Scientist: The target is an antitoxin Xre/MbcA/ParS-like toxin-binding domain-containing protein from Terriglobia. The site mixes greasy and polar side chains across helices and a loop, so how does a nanobody cover the former without stranding the latter away from water?

The target sequence: MATTPSNREFETIPPGRFITLSVRAGEVFANHQKALGWLQTPNPSLSGRTPLEATATEEGFQEADEVLTRIEFGVLG

The starting nanobody: EVQLVESGGGVVQPGGSLRLSCVASRIGYRLDIVAWYRQTPGNQRDWLATIIFDSLIIYADSVKGRFTVSRDNAKNTVYLQMNSLRPEDTALYYCRDLTRDYWGQGTLVTVSS

The predicted pose of the binder on its target:
Amino acid sequence: MATTPSNREFETIPPGRFITLSVRAGEVFANHQKALGWLQTPNPSLSGRTPLEATATEEGFQEADEVLTRIEFGVLG
Amino acid sequence: EVQLVESGGGVVQPGGSLRLSCVASRIGYRLDIVAWYRQTPGNQRDWLATIIFDSLIIYADSVKGRFTVSRDNAKNTVYLQMNSLRPEDTALYYCRDLTRDYWGQGTLVTVSS
């Protein structure tokens, strides 16, 4: 699965939305394979975008992060 | 405090290969998202590649096809395999942990005839 972000996200020191979401997914799933699977899988809650594709905009990032929050707590609550 | 430690640098002839390694100084600190950079004197640090978790790898166009990133999870080590080296690849090479923004001190690669 190719990511849509350009390599410019990595050309400076601070990581962008793409890396931030990846770190959060790793924390929520506590399993690299599950996190990678989620990050690269089209998601109905994101209008068919993958979570990584959603990070192209701030709004999409916030939507993807909300999905992670629901995964983390919604099944339990 | 965690530091990253690069190793494997050295002197190699044009067309040669080297494999660099990146480890964390603290036992138990997992290297989840790691990027490689290089720097020549008087220039900004150039990004080369990033590995996210086990298998999502993104390369800069300048090194695609010549450099390969991999990891060995059992050793908690990230590698940069550099092939078909050219004199312009001479630089100080760094790894960076993108989770916590930790850097290494760098390992020198010199490509000379």

Colleague: Every structure and outcome here comes from computation, not measurement. Numbering is sequential along each chain, rather than following an antibody scheme. Initially, the binder's CDR2 loop sets I52, F53, L56 and I58 against target F18, I19, H32 and L36. In CDR1, D32 hydrogen-bonds to target H32, and I33 meets target S22 and V23. In CDR3, L98 rests on target I19.

Scientist: How's binding affected by I to F at position 58 with Y to S at position 59?

Colleague: It isn't, really, in the prediction, so the starting design remains the current lead. In CDR2, F58 keeps target F18 and adds T4, P5 and F10, while neither residue at 59 makes lasting contact. Binder Y37 and R96 gain hydrogen bonds to the target's backbone, yet the extra contacts bring no evident benefit.

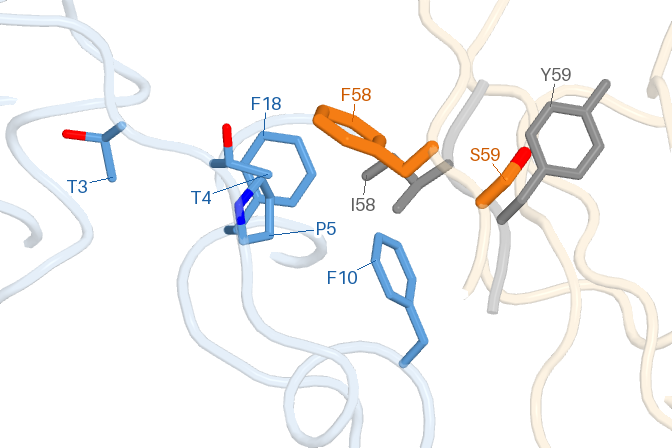
I to F at position 58 and Y to S at position 59, old side chains gray and new orange, with target T4, P5, F10 and F18 in blue. In every panel, a dashed line is a polar contact in that particular model; a bond that most other predictions lack is treated as absent in the text.

Scientist: What would you expect from I to F at position 58 with L to D at position 98?

Colleague: Stronger predicted binding, and this becomes the current lead. The binder shifts, with F58 touching target F10 and P14 besides F18, and framework W47 reaching target T12. D98 only grazes target I19, where leucine packed, and binder D32 stops leaning on target H32. Neither mutation can take the credit alone.

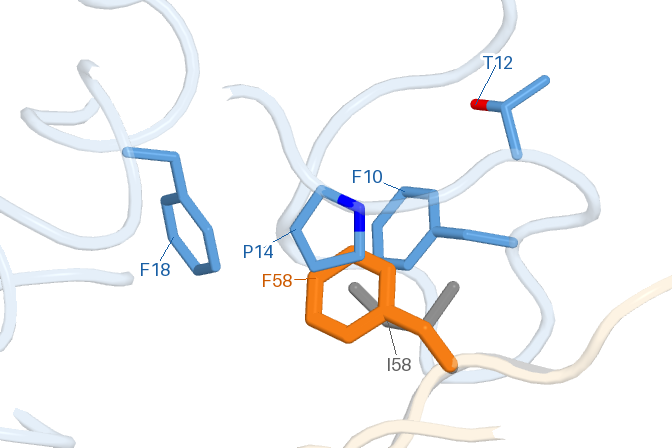
I to F at position 58 near target F10, T12, P14 and F18, with the old binder laid onto the new pose.

Scientist: Would G in place of that ring, F to G at position 58, bind weaker than the current lead, or stronger?

Colleague: Probably neither; they are predicted roughly equal, so F58 stays. Glycine loses target P14 and F18 and scarcely reaches F10. Binder W47 picks up target F10 and E11, and binder D32 settles against target H32, which may compensate.

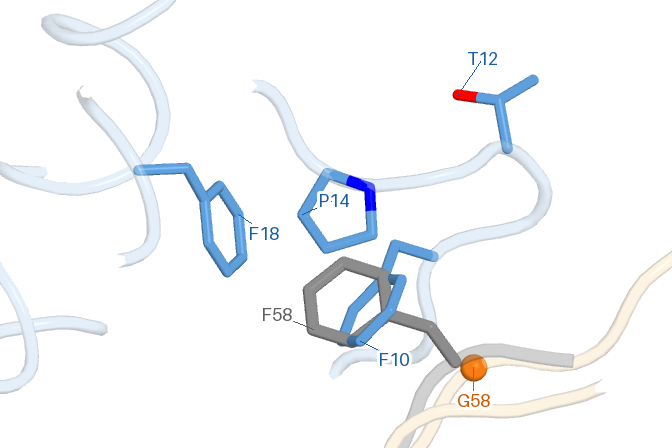
F to G at position 58, with target F10, T12, P14 and F18.

Scientist: Weaker or stronger: T to M at position 99?

Colleague: Weaker, as modelled. Either side chain at this CDR3 position contacts target V23, but the binder moves, perhaps to accommodate methionine's length.

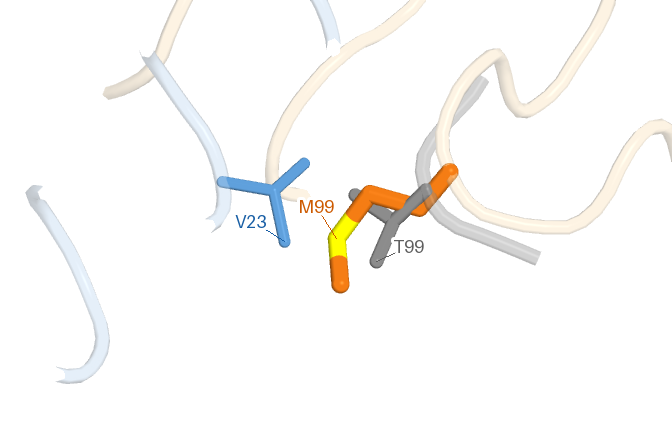
T to M at position 99, beside target V23.

Scientist: How's binding affected by F to M at position 58?

Colleague: Negatively, in the prediction. Methionine keeps target F18 but trades F10 and P14 for P15. The pose changes, bringing binder D32 against target H32 and binder D98 against target I19. Since glycine is tolerated, ring loss alone cannot explain this; methionine may encourage a poorer fit.

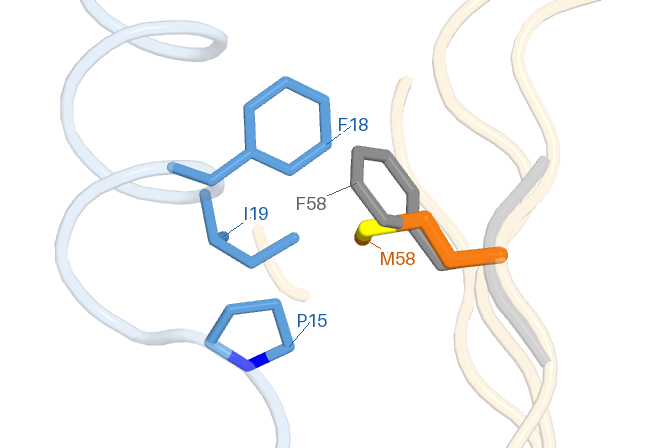
F to M at position 58 near target P15, F18 and I19, with the old binder laid onto the new pose.

Scientist: What would you expect I to T at position 33 to do?

Colleague: Weaken predicted binding greatly. In the current lead, this CDR1 isoleucine lies against target I19. Threonine is smaller and more polar, and may spoil that greasy contact, but the variant cannot be placed reliably.

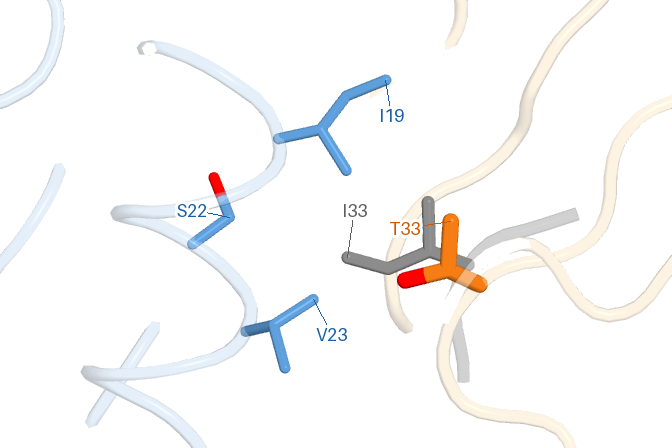
I to T at position 33, with target I19, S22 and V23.

Scientist: Would a design with T to L at position 99 bind weaker or stronger?

Colleague: Much weaker, the prediction says. Leucine meets target V23 just as threonine does, so the contacts don't explain it. Like methionine, it may be too large here.

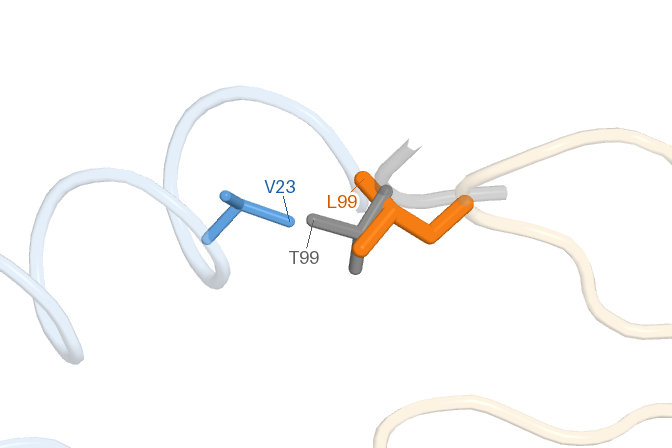
T to L at position 99, beside target V23.

Scientist: Weaker or stronger: I to Y at position 52 with L to Y at position 56?

Colleague: Far weaker, as computed. Both original CDR2 residues touch target F18, and L56 also meets target L36. With the tyrosines, no dependable pose emerges. Two bulky rings may crowd this patch, though either mutation could be responsible.

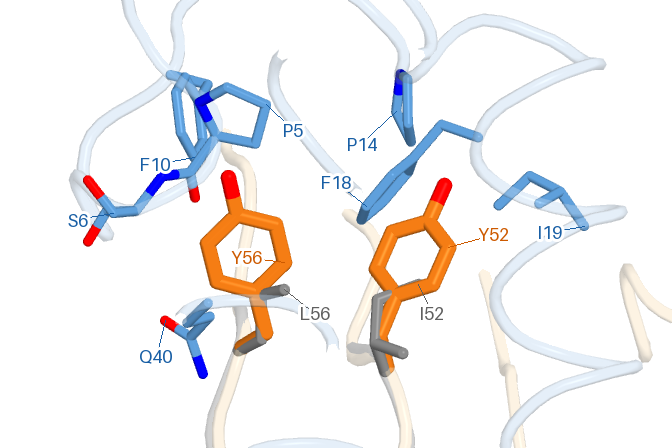
I to Y at position 52 and L to Y at position 56, laid onto the earlier pose near target F10, F18, I19 and Q40.

Scientist: How's binding affected by Y to S at position 59 alone?

Colleague: Positively, in the prediction, making this the current lead. Both residues form a backbone-to-backbone hydrogen bond with target F10. Binder W47 gains target E11 and binder F58 gains target E9, so a smaller side chain may let the target's loop settle closer. The same mutation is part of the neutral first design, which suggests that context matters.

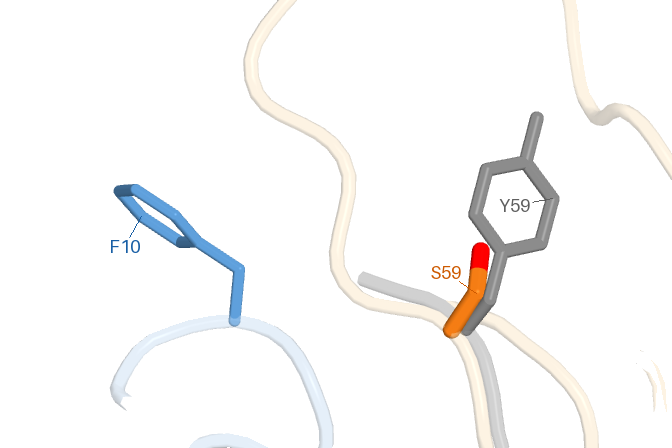
Y to S at position 59, beside target F10.

Scientist: What would you expect D to E at position 54 to do, if anything?

Colleague: Probably nothing to predicted binding, so D54 stays. This CDR2 aspartate hydrogen-bonds to target H32 and Q33. Glutamate keeps the charge and the first bond, exchanging the second for packing against H32, plausibly an even trade.

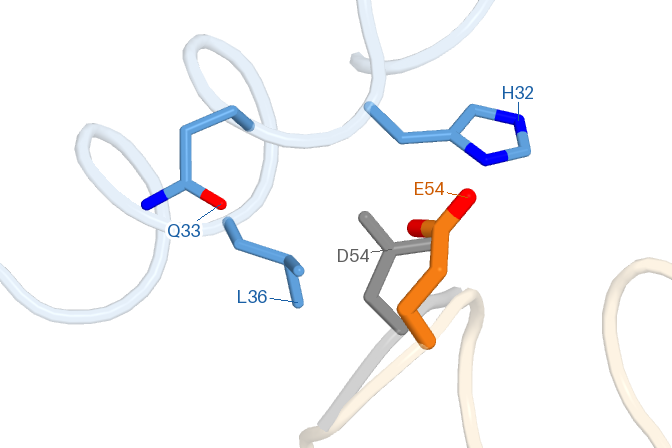
D to E at position 54, with target H32, Q33 and L36.

Scientist: Would a design with I to A at position 57 and S to A at position 59 bind weaker or stronger?

Colleague: Much weaker, by prediction. In CDR2, residue 57 goes from brushing target F10 to brushing N7. Residue 59 loses its backbone bond to target F10 and just skims E11, while binder F58 loses target E9. Alanine has the same backbone groups, so the pair may disturb the loop's alignment indirectly.

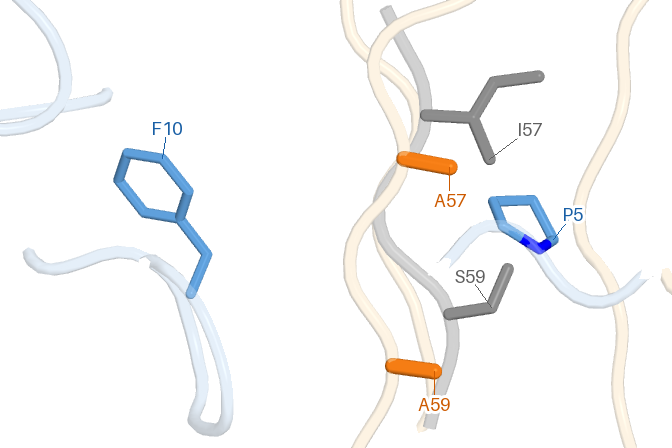
I to A at position 57 and S to A at position 59, with target P5 and F10.

Scientist: Weaker or stronger: F to I at position 58?

Colleague: Weaker, as modelled. Isoleucine keeps target F18 but swaps E9, F10 and P14 for P15 and I19. Binder W47 loses target E11, binder T50 loses target P14, and binder I33 slides from target I19 to S22 and V23. Like methionine, isoleucine reaches P15, perhaps marking a less favorable seating.

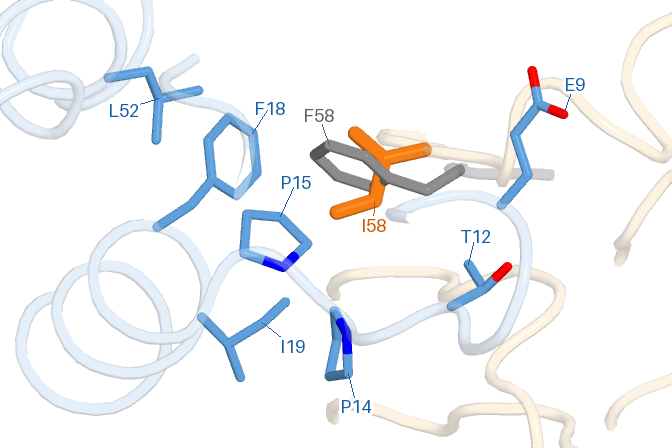
F to I at position 58, with target E9, P14, P15, F18 and I19.

Scientist: How's binding affected by F to E at position 53?

Colleague: Very negatively, in the prediction. This CDR2 ring nestles among target S22, H32, A35 and L36. The glutamate design has no trustworthy pose, but burying a charge between those helical residues would probably be costly.

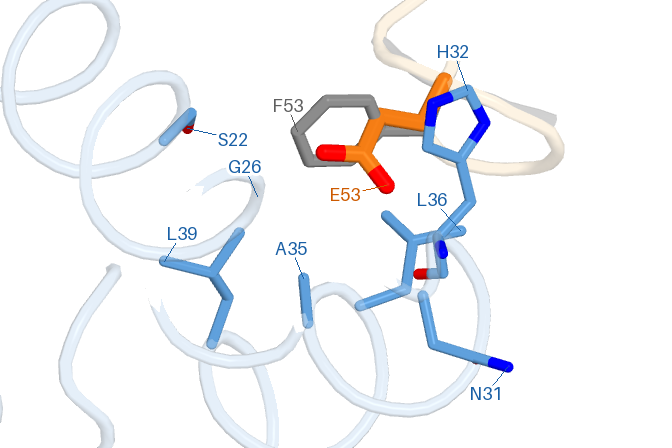
F to E at position 53, laid onto the earlier pose near target S22, H32, A35 and L36.

Scientist: What would you expect from F to Y at position 53 with F to I at position 58?

Colleague: Far weaker predicted binding. Y53 hydrogen-bonds to the backbone of target S22 and gains G26 but loses A35. I58 contacts only target P15 and F18, and binder S59 loses its backbone bond to target F10. Isoleucine alone costs less, so tyrosine seems to add harm in this pairing despite its new bond.

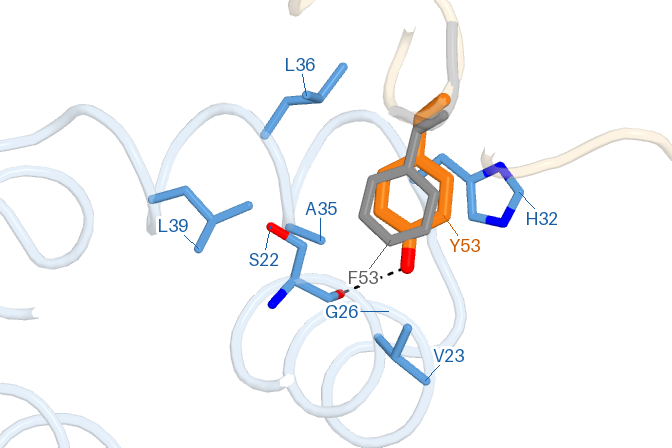
F to Y at position 53, with target S22, G26, H32, A35 and L36.

Scientist: Would a design with I to L at position 57 and D to E at position 98 bind weaker or stronger?

Colleague: Weaker, most likely, going by the prediction. Both positions remain peripheral: 57 grazes target F10 and now R8, and 98 grazes target I19. However, binder I33 loses target I19, and binder L56 loses target F10 and Q40, so the damage may be indirect.

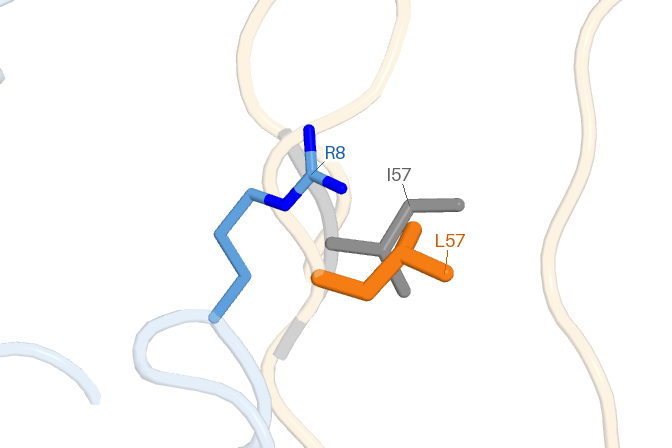
I to L at position 57, beside target R8.

Scientist: Weaker or stronger: D to L at position 32?

Colleague: Stronger, as computed, and it becomes the current lead. Leucine gives up aspartate's hydrogen bond to target H32 and hardly reaches that residue, while binder I52 gains target L36. Shedding a charge at the interface's edge may lower the cost of displacing water, though the contacts don't establish that.

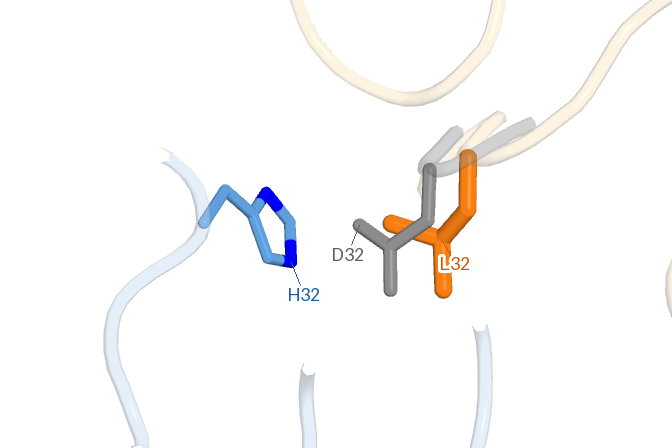
D to L at position 32, beside target H32.

Scientist: How's binding affected by T to V at position 99?

Colleague: It isn't, really, as modelled, so T99 stays. Valine has nearly threonine's shape and keeps the contact with target V23. Given methionine and leucine, compactness seems to matter more than the hydroxyl.

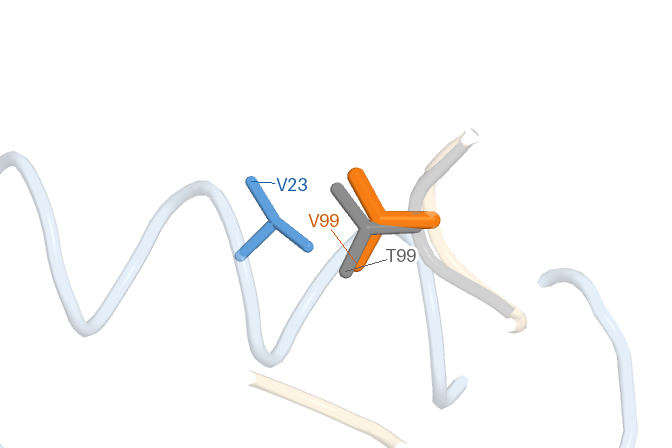
T to V at position 99, beside target V23.

Scientist: What would you expect D to E at position 54 to do in this lead?

Colleague: Probably nothing; predicted binding is similar, and D54 stays. Aspartate now only skims target Q33 and L36. Glutamate lies against target H32 and hydrogen-bonds to it, without an apparent payoff.

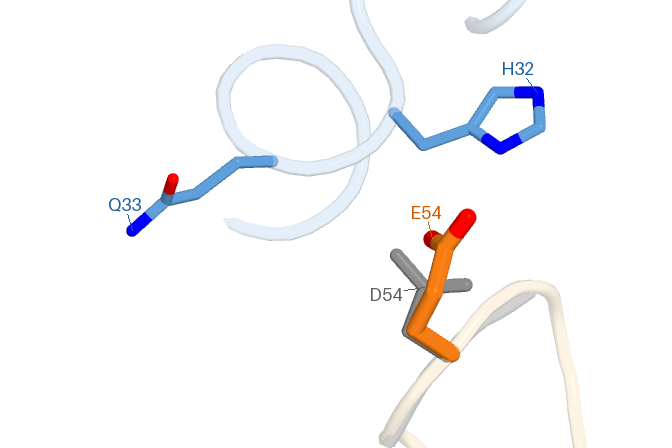
D to E at position 54, with target H32 and Q33.

Scientist: Would a design with R to K at position 30 and T to V at position 99 bind weaker or stronger?

Colleague: Probably neither; the predictions are roughly equal, and neither mutation is kept. Residue 30 in CDR1 has no stable target contact either way, and 99 still meets target V23. Binder D61 gains contact with target E11.

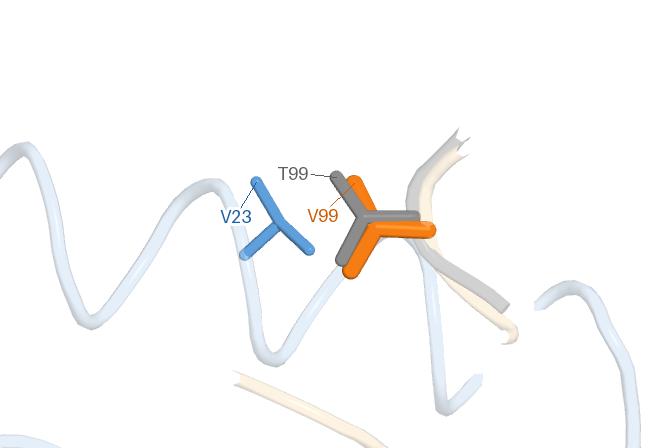
T to V at position 99, with target V23.

Scientist: Which design is best overall?

Colleague: The one combining D to L at position 32, I to F at position 58, Y to S at position 59 and L to D at position 98. It is predicted to bind far better than the start, with a confidently modelled interface.

Its sequence: EVQLVESGGGVVQPGGSLRLSCVASRIGYRLLIVAWYRQTPGNQRDWLATIIFDSLIFSADSVKGRFTVSRDNAKNTVYLQMNSLRPEDTALYYCRDDTRDYWGQGTLVTVSS

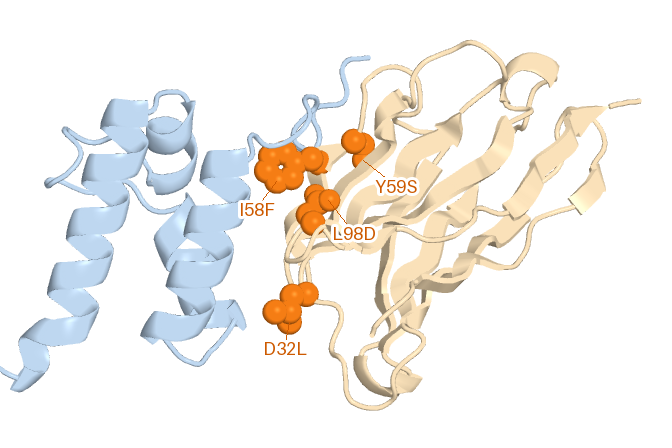
The whole final complex, target pale blue and binder pale orange, with side chains that differ from the start as orange spheres.

Scientist: So what does this target want from a binder?

Colleague: The predictions favor a hydrophobic CDR2, with aliphatic I52 and L56 over target F18 and L36, and F53 against target S22, H32 and L36. At 58, phenylalanine spans target F10, P14, F18 and L52; it beats methionine and isoleucine, although glycine matches it in an earlier lead.

Along the target's loop, they favor serine at 59, its backbone bonded to target F10. Binder W47 covers target E11 through P14, binder T50 meets target P14, and framework K64 forms a salt bridge with target E11, though binder D61 puts a like charge near that glutamate. Elsewhere they favor isoleucine at 33 against target I19, compact threonine or valine at 99 against target V23, and leucine over aspartate at 32. The contribution of binder D98 is never isolated.

They disfavor glutamate at 53, threonine at 33 and longer side chains at 99, as well as paired tyrosines at 52 and 56 or paired alanines at 57 and 59. Across these designs, they seem to reward preserving the hydrophobic fit and loop alignment more than adding hydrogen bonds.